# Tuning a minibinder against an actinomycete acetyltransferase

The target was the [ribosomal protein bS18]-alanine N-acetyltransferase from Actinomycetes, an enzyme that acetylates the amino terminus of a ribosomal protein.

Target sequence, possibly a single domain: MNIRDAEPADLDAIWEIERAVFGAEAWSREMMREELHADHRRYVVLVDEADEVRGYAGLLVIGDESDIQTIAVDPGTRGGGCGRALMNTLLDTAAERGATQTFLEVRADKPVPRALYASLGFAEIGIRPRYYQPDDVDAIVMRLDMKERR

Starting design, a 74-residue minibinder: MTIFQRLLEMNERNVPRAEIIAVIRARLRELDEEGDDDDPAVRRERKQLKTLLEMFERRAGRSPYAFLKHYAKQ

Computed backbone of the complex, before any changes:
Amino acid sequence: MNIRDAEPADLDAIWEIERAVFGAEAWSREMMREELHADHRRYVVLVDEADEVRGYAGLLVIGDESDIQTIAVDPGTRGGGCGRALMNTLLDTAAERGATQTFLEVRADKPVPRALYASLGFAEIGIRPRYYQPDDVDAIVMRLDMKERR
Amino acid sequence: MTIFQRLLEMNERNVPRAEIIAVIRARLRELDEEGDDDDPAVRRERKQLKTLLEMFERRAGRSPYAFLKHYAKQ
């Protein structure tokens, strides 16, 4: 497994993972295409030795602020720290581009991603009640001070 | 205070997403009804509000926080 910049040709593979992981919350293919071409972003793909896309992640950096826009690993690709590797690639980019803070929002009912983010140094700073619809799940807002990154 | 400073404050106080979207949509309607389309500041504000609206309307919980903080500093 290695990580490289996403390319326009990766769109269909990325979108298939997006649908599988996020279901009703998935971005449309057109939204995904727009993100891959948008300013201030870096999208990366996790690929196997055959260059098959197994995951992806997207970062937004503008000024000294950054956001983790999305991160997903194909459900058939488990273990081996793939989520951590994607996060570290994005956080390295955020640091390189001068971000002093990184934010993300995560479903309250997803303890594994929340634990991963906490282990990287993210702290929970707030809750958005019933943010995710239609199932009325809270979003946990998490913030990383880049100086405190682990 | 600007619309972006107001939106940032709402976001920081964990105001429900639907209320933030409603404020953005109301401001976009004001710009459509009263704004001078030839004014670069009106065009910039409309573009920035549409960017925020798309990010808030995405159901996967992707945060517009960096854009909010950036636009609020302008």

The site on the target mixed acidic residues (Glu18, Glu25, Glu34, Glu65, Glu105) with aromatic ones in loops (Trp27, Tyr131, Tyr132). Its strands contributed nonpolar Leu60 and Ile62, polar Gln69 and Thr70, and basic Arg41 and Arg128. The binder met this surface with four helices and their connecting loops.

Each mutant was built on the template, meaning the best design up to that point. All structures and effects on binding were computed, and none was measured.

Mutant 1. Met55Arg/Ala60Val changed the binder's third helix and the loop after it. Met55 had only grazed the target's Gln69, while Ala60 rested against the target's Glu25. The pair was predicted to impair binding and was dropped. The model could not place this mutant reliably, so there were no new contacts to interpret. Either the added charge or the branched valine may have fitted poorly, but the two effects could not be separated.

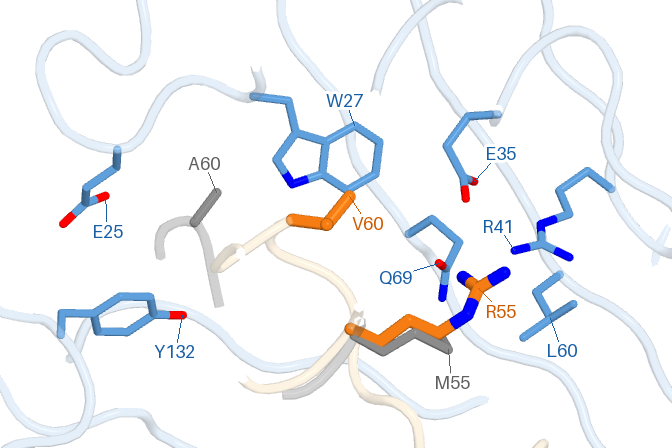
Met55Arg/Ala60Val is overlaid on the template's pose, with old side chains in gray, new ones in orange and target residues, including Glu25, Trp27 and Gln69, in blue. In every panel, a dashed line is a polar contact in that particular model; the text follows the consensus of the predictions, so the two can differ.

Mutant 2. Asn11His/Ala66Leu altered the first and fourth helices. Asn11 had hydrogen-bonded to the target's Arg128, and Ala66 had touched the target's Leu60, Glu65 and Ser66, with a backbone hydrogen bond to Asp67. Predicted affinity increased, and this mutant became the template. His11 kept the Arg128 bonds and also lay against the target's Arg128 and Tyr131. Leu66 reached the target's Ile62, although it and its neighbor Tyr65 lost their backbone bonds to Asp67. The larger side chains probably buried more surface, but neither could be credited alone.

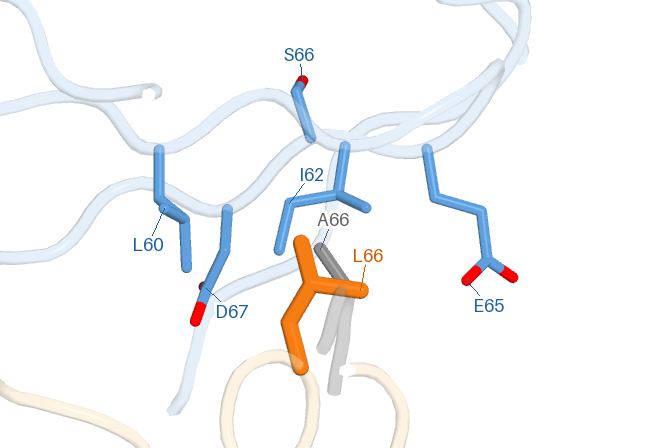
Ala66Leu is shown with the target's Leu60, Ile62, Glu65, Ser66 and Asp67.

Mutant 3. Arg59Pro replaced a loop arginine that had leaned on the target's Tyr131 and Tyr132 and hydrogen-bonded to the Tyr131 backbone. Predicted binding was greatly improved, and the mutation was carried forward. Pro59 touched both tyrosines and the target's Glu25, while the binder's Ala60 gained a backbone hydrogen bond to Glu25. Proline restricts the backbone and sits well against aromatic rings, so it may have held the loop in a shape suited to the site.

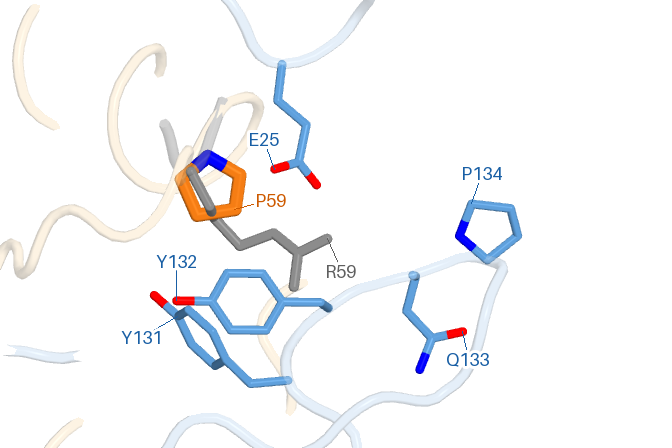
Arg59Pro appears beside the target's Glu25, Tyr131 and Tyr132.

Mutant 4. Arg58Asp/Pro64Gly changed the same loop and the start of the fourth helix. Arg58 had contacted the target's Glu25 and Trp27, with a backbone hydrogen bond to the latter, and Pro64 had just brushed the target's Tyr131. By the model, this mutant was far less likely to bind, and the template stayed. No dependable complex emerged. Aspartate near Glu25 could have been repelled, and glycine could have loosened the backbone, though both ideas remained untested.

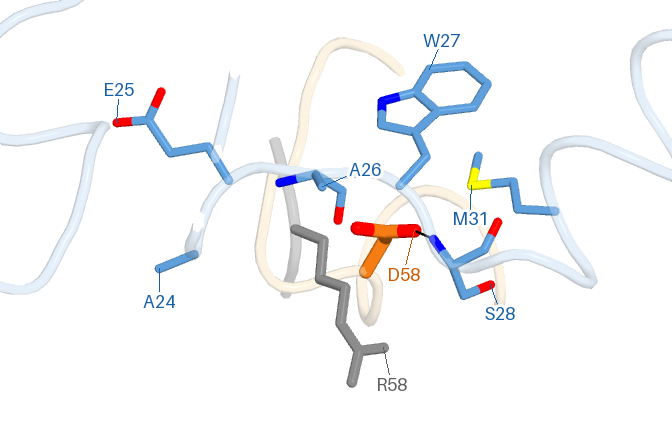
Arg58Asp is drawn with target residues including Glu25, Trp27 and Ser28.

Mutant 5. His11Tyr exchanged the first-helix ring that hydrogen-bonded to the target's Arg128 and lay against Arg128 and Tyr131. It was predicted to be neutral, so His11 remained. Tyrosine preserved those contacts and added a hydrogen bond to the target's Glu105, while the binder's Glu54 lost touch with the target's Trp27. Either polar ring seemed able to do this job.

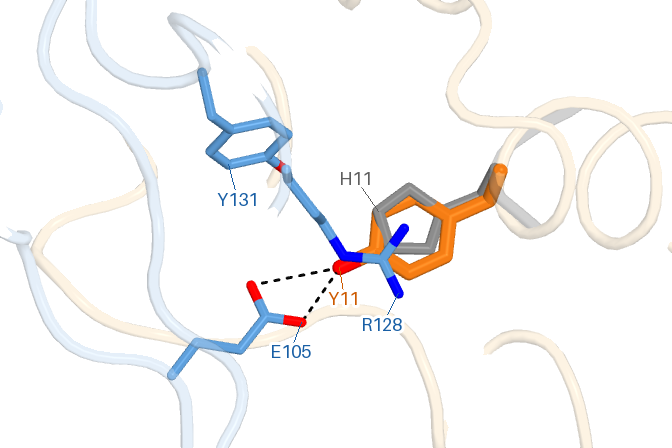
His11Tyr is shown with the target's Glu105, Arg128 and Tyr131.

Mutant 6. Arg62Phe removed a loop arginine with several partners on the target: a salt bridge to Glu18, a hydrogen bond to Thr70, and close contact with Trp27, Gln69 and Thr70. Predicted affinity decreased sharply, and the mutation was discarded. Phenylalanine retained only the packing with Gln69 and Thr70, and the binder's Ala60 lost its hold on the target's Glu25. The ring supplied bulk without charge, which probably left the loop poorly anchored.

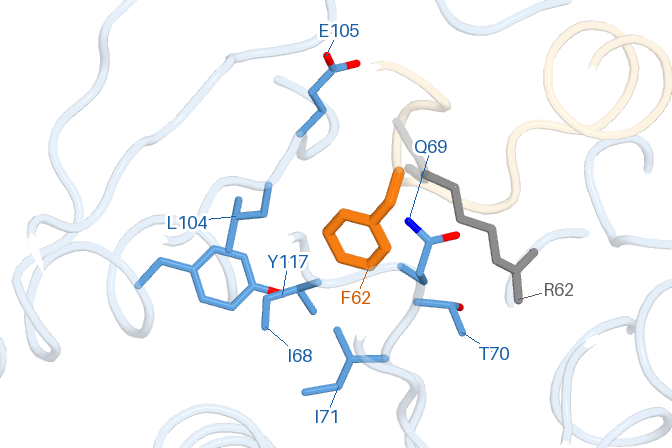
Arg62Phe appears with target residues including Gln69, Thr70 and Glu105.

Mutant 7. Ser63Ala took the hydroxyl from a loop residue that touched and hydrogen-bonded to the target's Glu105. Predicted binding was essentially unchanged, and the template kept serine. Alanine still contacted Glu105 without the hydrogen bond. That bond apparently contributed little, as often happens when water can satisfy the same groups.

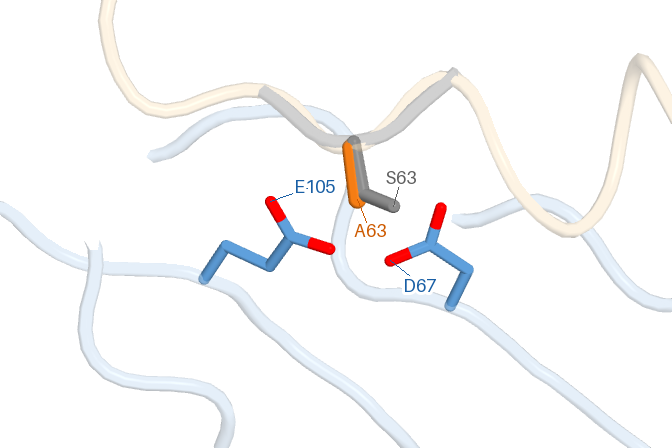
Ser63Ala is drawn beside the target's Asp67 and Glu105.

Mutant 8. Pro59Lys put a flexible, charged side chain where the loop proline had nestled against the target's Glu25, Tyr131 and Tyr132. It was predicted to be strongly deleterious, so proline stayed. Lysine lost Tyr131 and bonded to the backbone of the target's Gln133, while the binder's Arg58 picked up bonds to the target backbone at Ala24 and Ala26. With both lysine and arginine far behind proline, loop shape seemed to matter more here than extra hydrogen bonds.

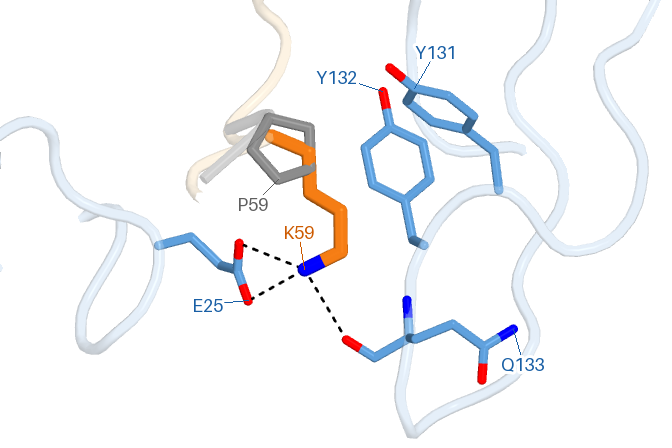
Pro59Lys is shown with the target's Glu25, Tyr131, Tyr132 and Gln133.

Mutant 9. Glu54Leu/Arg62Asn replaced two charged residues. In the third helix, Glu54 had hydrogen-bonded to the target's Ser28 and touched its Trp27 and Met31, while Arg62 had reached from the loop to the target's Glu18, Trp27, Gln69 and Thr70. Predicted binding was greatly reduced, and neither mutation was kept. Leu54 touched only Met31, Asn62 touched only Trp27, and the loop lost its backbone bonds to the target's Glu25 and Trp27. The binder's Arg58 took over the Glu18 salt bridge, apparently without making up for the combined losses.

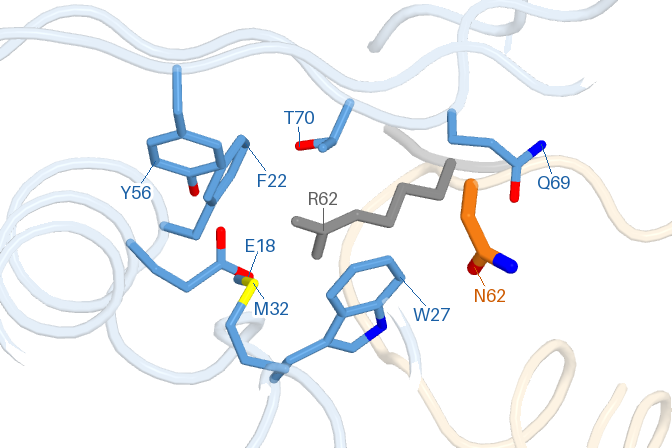
Arg62Asn appears with target residues including Glu18, Trp27, Gln69 and Thr70.

Mutant 10. Arg62Leu/Phe67Tyr changed the arginine paired with the target's Glu18, along with a fourth-helix ring that rested on the target's Arg41, Leu60 and Gln69. The combination was predicted to impair binding severely and was set aside. Tyr67 added hydrogen bonds to the target's Glu35, Arg41 and Gln69, but Leu62 had no contact with Glu18 or Thr70, and the binder's Ala60 again lost its backbone bond. Given mutant 6, removing the arginine could have been enough, leaving the tyrosine's own effect unknown.

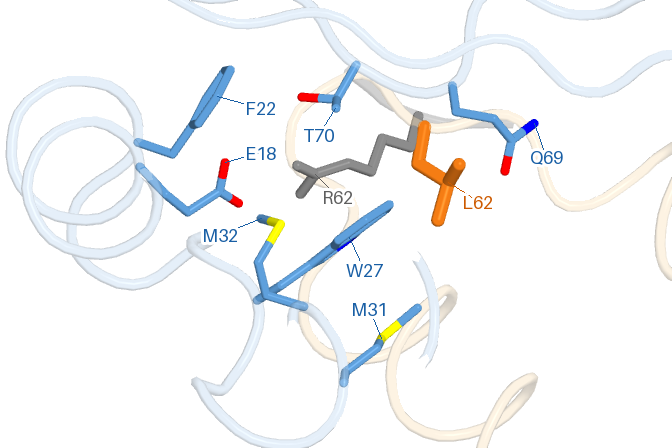
Arg62Leu is drawn with target residues including Glu18, Trp27, Gln69 and Thr70.

Mutant 11. Ala60His enlarged a small loop residue that sat against the target's Phe22 and Glu25 and bonded to Glu25 through its backbone. The model made this mutant less likely to bind, and alanine was retained. Histidine touched the same two residues and hydrogen-bonded to the target's Glu18, but the backbone bond disappeared, as did the contact between the binder's Pro59 and Glu25. The larger side chain probably nudged the loop out of position.

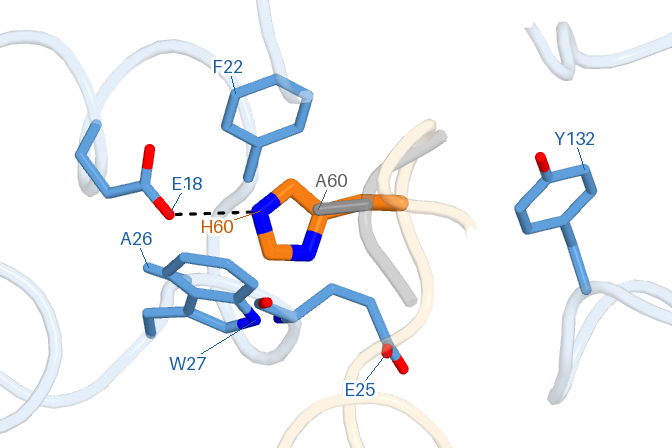
Ala60His is shown with target residues including Glu18, Phe22 and Glu25.

Mutant 12. Phe67Leu swapped the fourth-helix ring lying on the target's Arg41, Leu60 and Gln69 for a smaller aliphatic group. It was predicted to be beneficial and entered the template. Leucine kept Arg41 and Leu60 but gave up Gln69. Elsewhere, the binder's Met55 reached the target's Met31, and Arg62 traded its hydrogen bond with the target's Thr70 for one with the Glu25 backbone. Less bulk may have let the neighboring parts of the binder settle more comfortably.

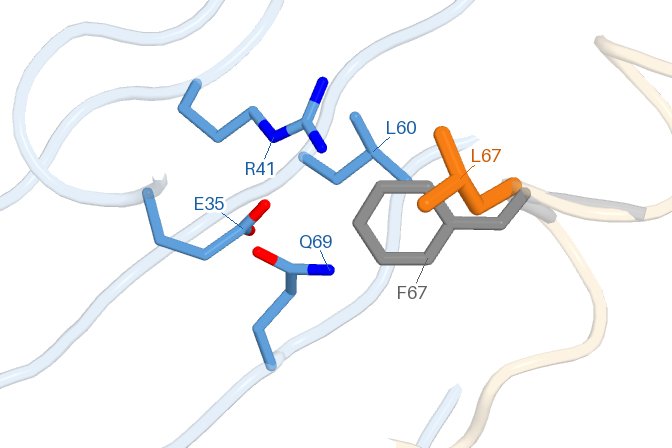
Phe67Leu appears beside the target's Glu35, Arg41, Leu60 and Gln69.

Mutant 13. Lys47Val removed a third-helix lysine that formed a salt bridge with the target's Glu34. Predicted affinity stayed about the same, and the template was left alone. Valine made no consistent contact with the target. A few interactions elsewhere were lost, while the binder's Ser63 gained a backbone bond to the target's Gln69. The salt bridge seemed dispensable, perhaps because water competed for both charges.

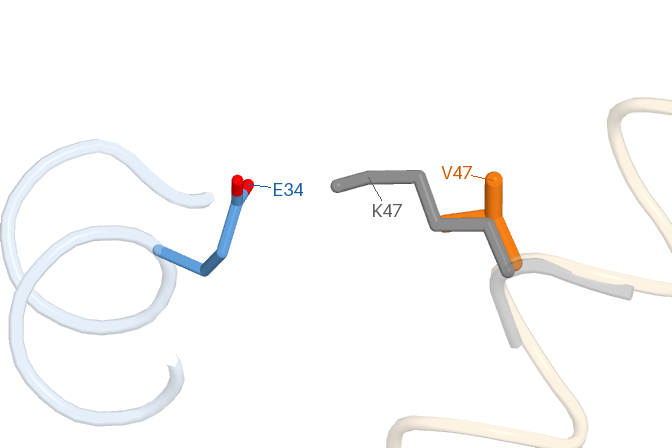
Lys47Val is drawn with the target's Glu34.

Mutant 14. Lys47Ile/Arg58Gln replaced that same lysine and the loop arginine lying along the target's Glu25 and Trp27. Predicted binding was reduced, so both mutations were dropped. Ile47 found no stable partner, Gln58 touched only Glu25, and the backbone bonds from binder positions 58 and 60 were gone. Since valine had been tolerated at position 47, Arg58Gln was the likelier cause, although it was never tested alone.

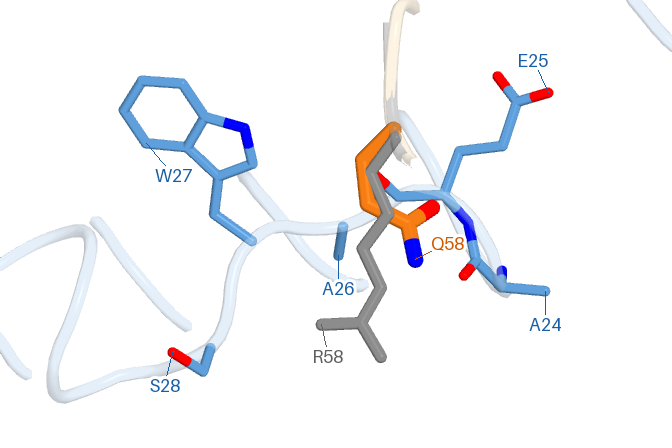
Arg58Gln is shown with the target's loop from Ala24 to Ser28.

Mutant 15. Asn14Trp changed the loop after the first helix, where asparagine had hydrogen-bonded to the target's Arg128 and touched its Pro129. The mutation was predicted to be deleterious and was not kept. Tryptophan spread over the target's Ile127, Arg128 and Pro129 without the hydrogen bond. The binder's His11 also lost the target's Tyr131, and Pro59 lost Glu25, suggesting that the big ring disturbed the fit elsewhere.

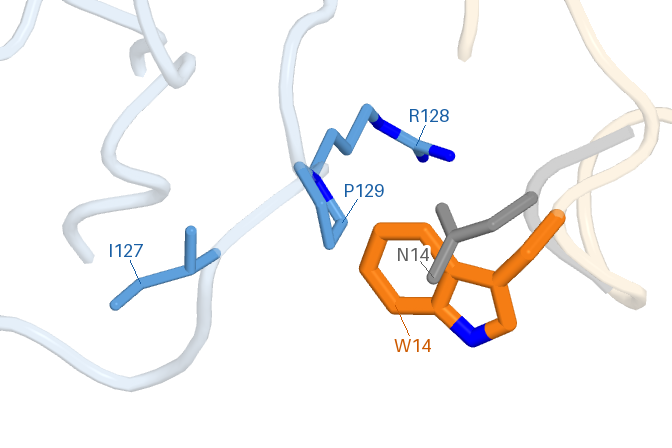
Asn14Trp appears with the target's Ile127, Arg128 and Pro129.

Mutant 16. Met55Glu/Leu67Tyr altered two nonpolar residues in the third and fourth helices. Met55 had rested on the target's Trp27 and Met31, and Leu67 on its Arg41 and Leu60. Predicted affinity decreased steeply, and the template stood. The model gave no trustworthy binding arrangement, so contacts could not explain the result. A charge against a nonpolar patch and renewed bulk at position 67 were both plausible costs.

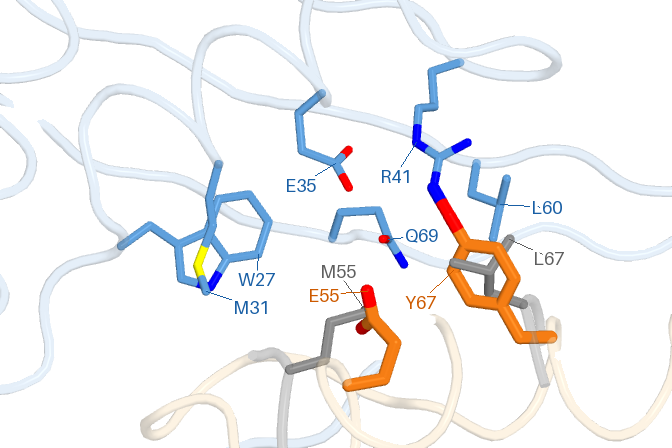
Met55Glu/Leu67Tyr is drawn with target residues including Trp27, Met31, Arg41 and Leu60.

Mutant 17. Arg62Phe was made on the template that now carried Leu67. Here the arginine paired with the target's Glu18, bonded to its Glu25 backbone and touched Trp27, Gln69 and Thr70. The mutation was predicted to impair binding, and arginine stayed. Phenylalanine kept those three packing contacts but lost both polar interactions, and the binder's Ala60 lost its backbone bond. The penalty was smaller than in mutant 6, possibly because contact with Trp27 survived.

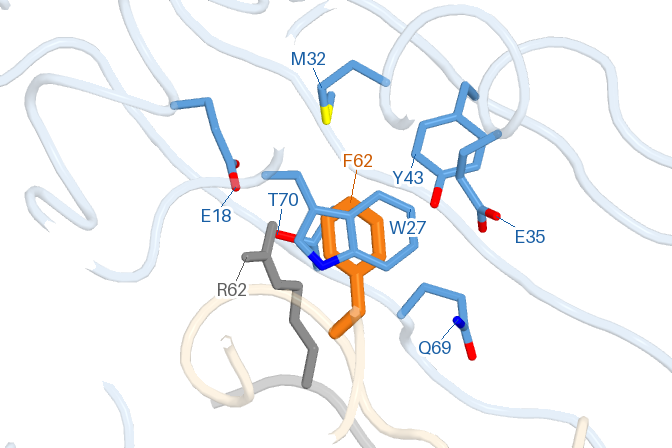
Arg62Phe is shown with target residues including Glu18, Trp27, Gln69 and Thr70.

The best design overall was mutant 12, carrying Asn11His/Arg59Pro/Ala66Leu/Phe67Leu. By the model, it was far more likely to bind than the starting design.

Final sequence: MTIFQRLLEMHERNVPRAEIIAVIRARLRELDEEGDDDDPAVRRERKQLKTLLEMFERPAGRSPYLLLKHYAKQ

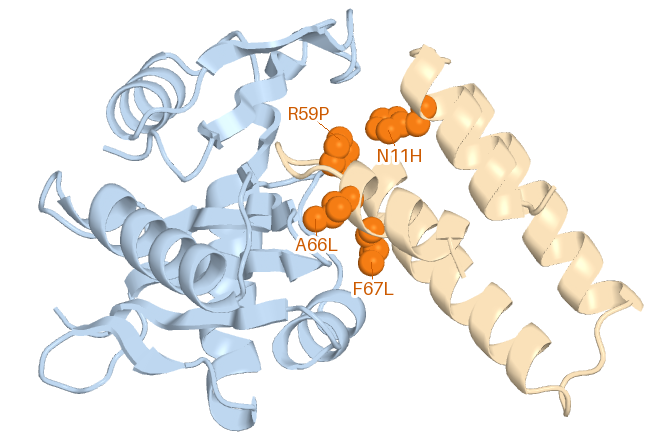
The final complex has the target in pale blue and the binder in pale orange, with side chains that differ from the start as orange spheres.

Above all, the predictions favored a well-shaped binder loop at positions 58 to 62. They preferred proline at 59 against the target's Tyr131 and Tyr132, a small residue at 60 with its backbone bonded to the target's Glu25, and arginine at 62 paired with the target's Glu18. Arginine at 58 also looked useful, though that evidence came only from double mutants.

Around the loop, the favored binder placed leucines at 66 and 67 on the strand surface around the target's Leu60. It had histidine or tyrosine at 11 and a compact hydrogen-bonding residue at 14, both facing the target's Arg128. It also retained Glu54 and Met55 against the target's Trp27 and Met31, although neither was varied alone. The charge at binder position 47 and the hydroxyl at 63 appeared optional.

The predictions disfavored uncharged replacements at 62, long basic side chains at 59, and bulky rings at 14 or 60. Added hydrogen bonds did not rescue predicted binding in mutants that disturbed the central loop's contacts.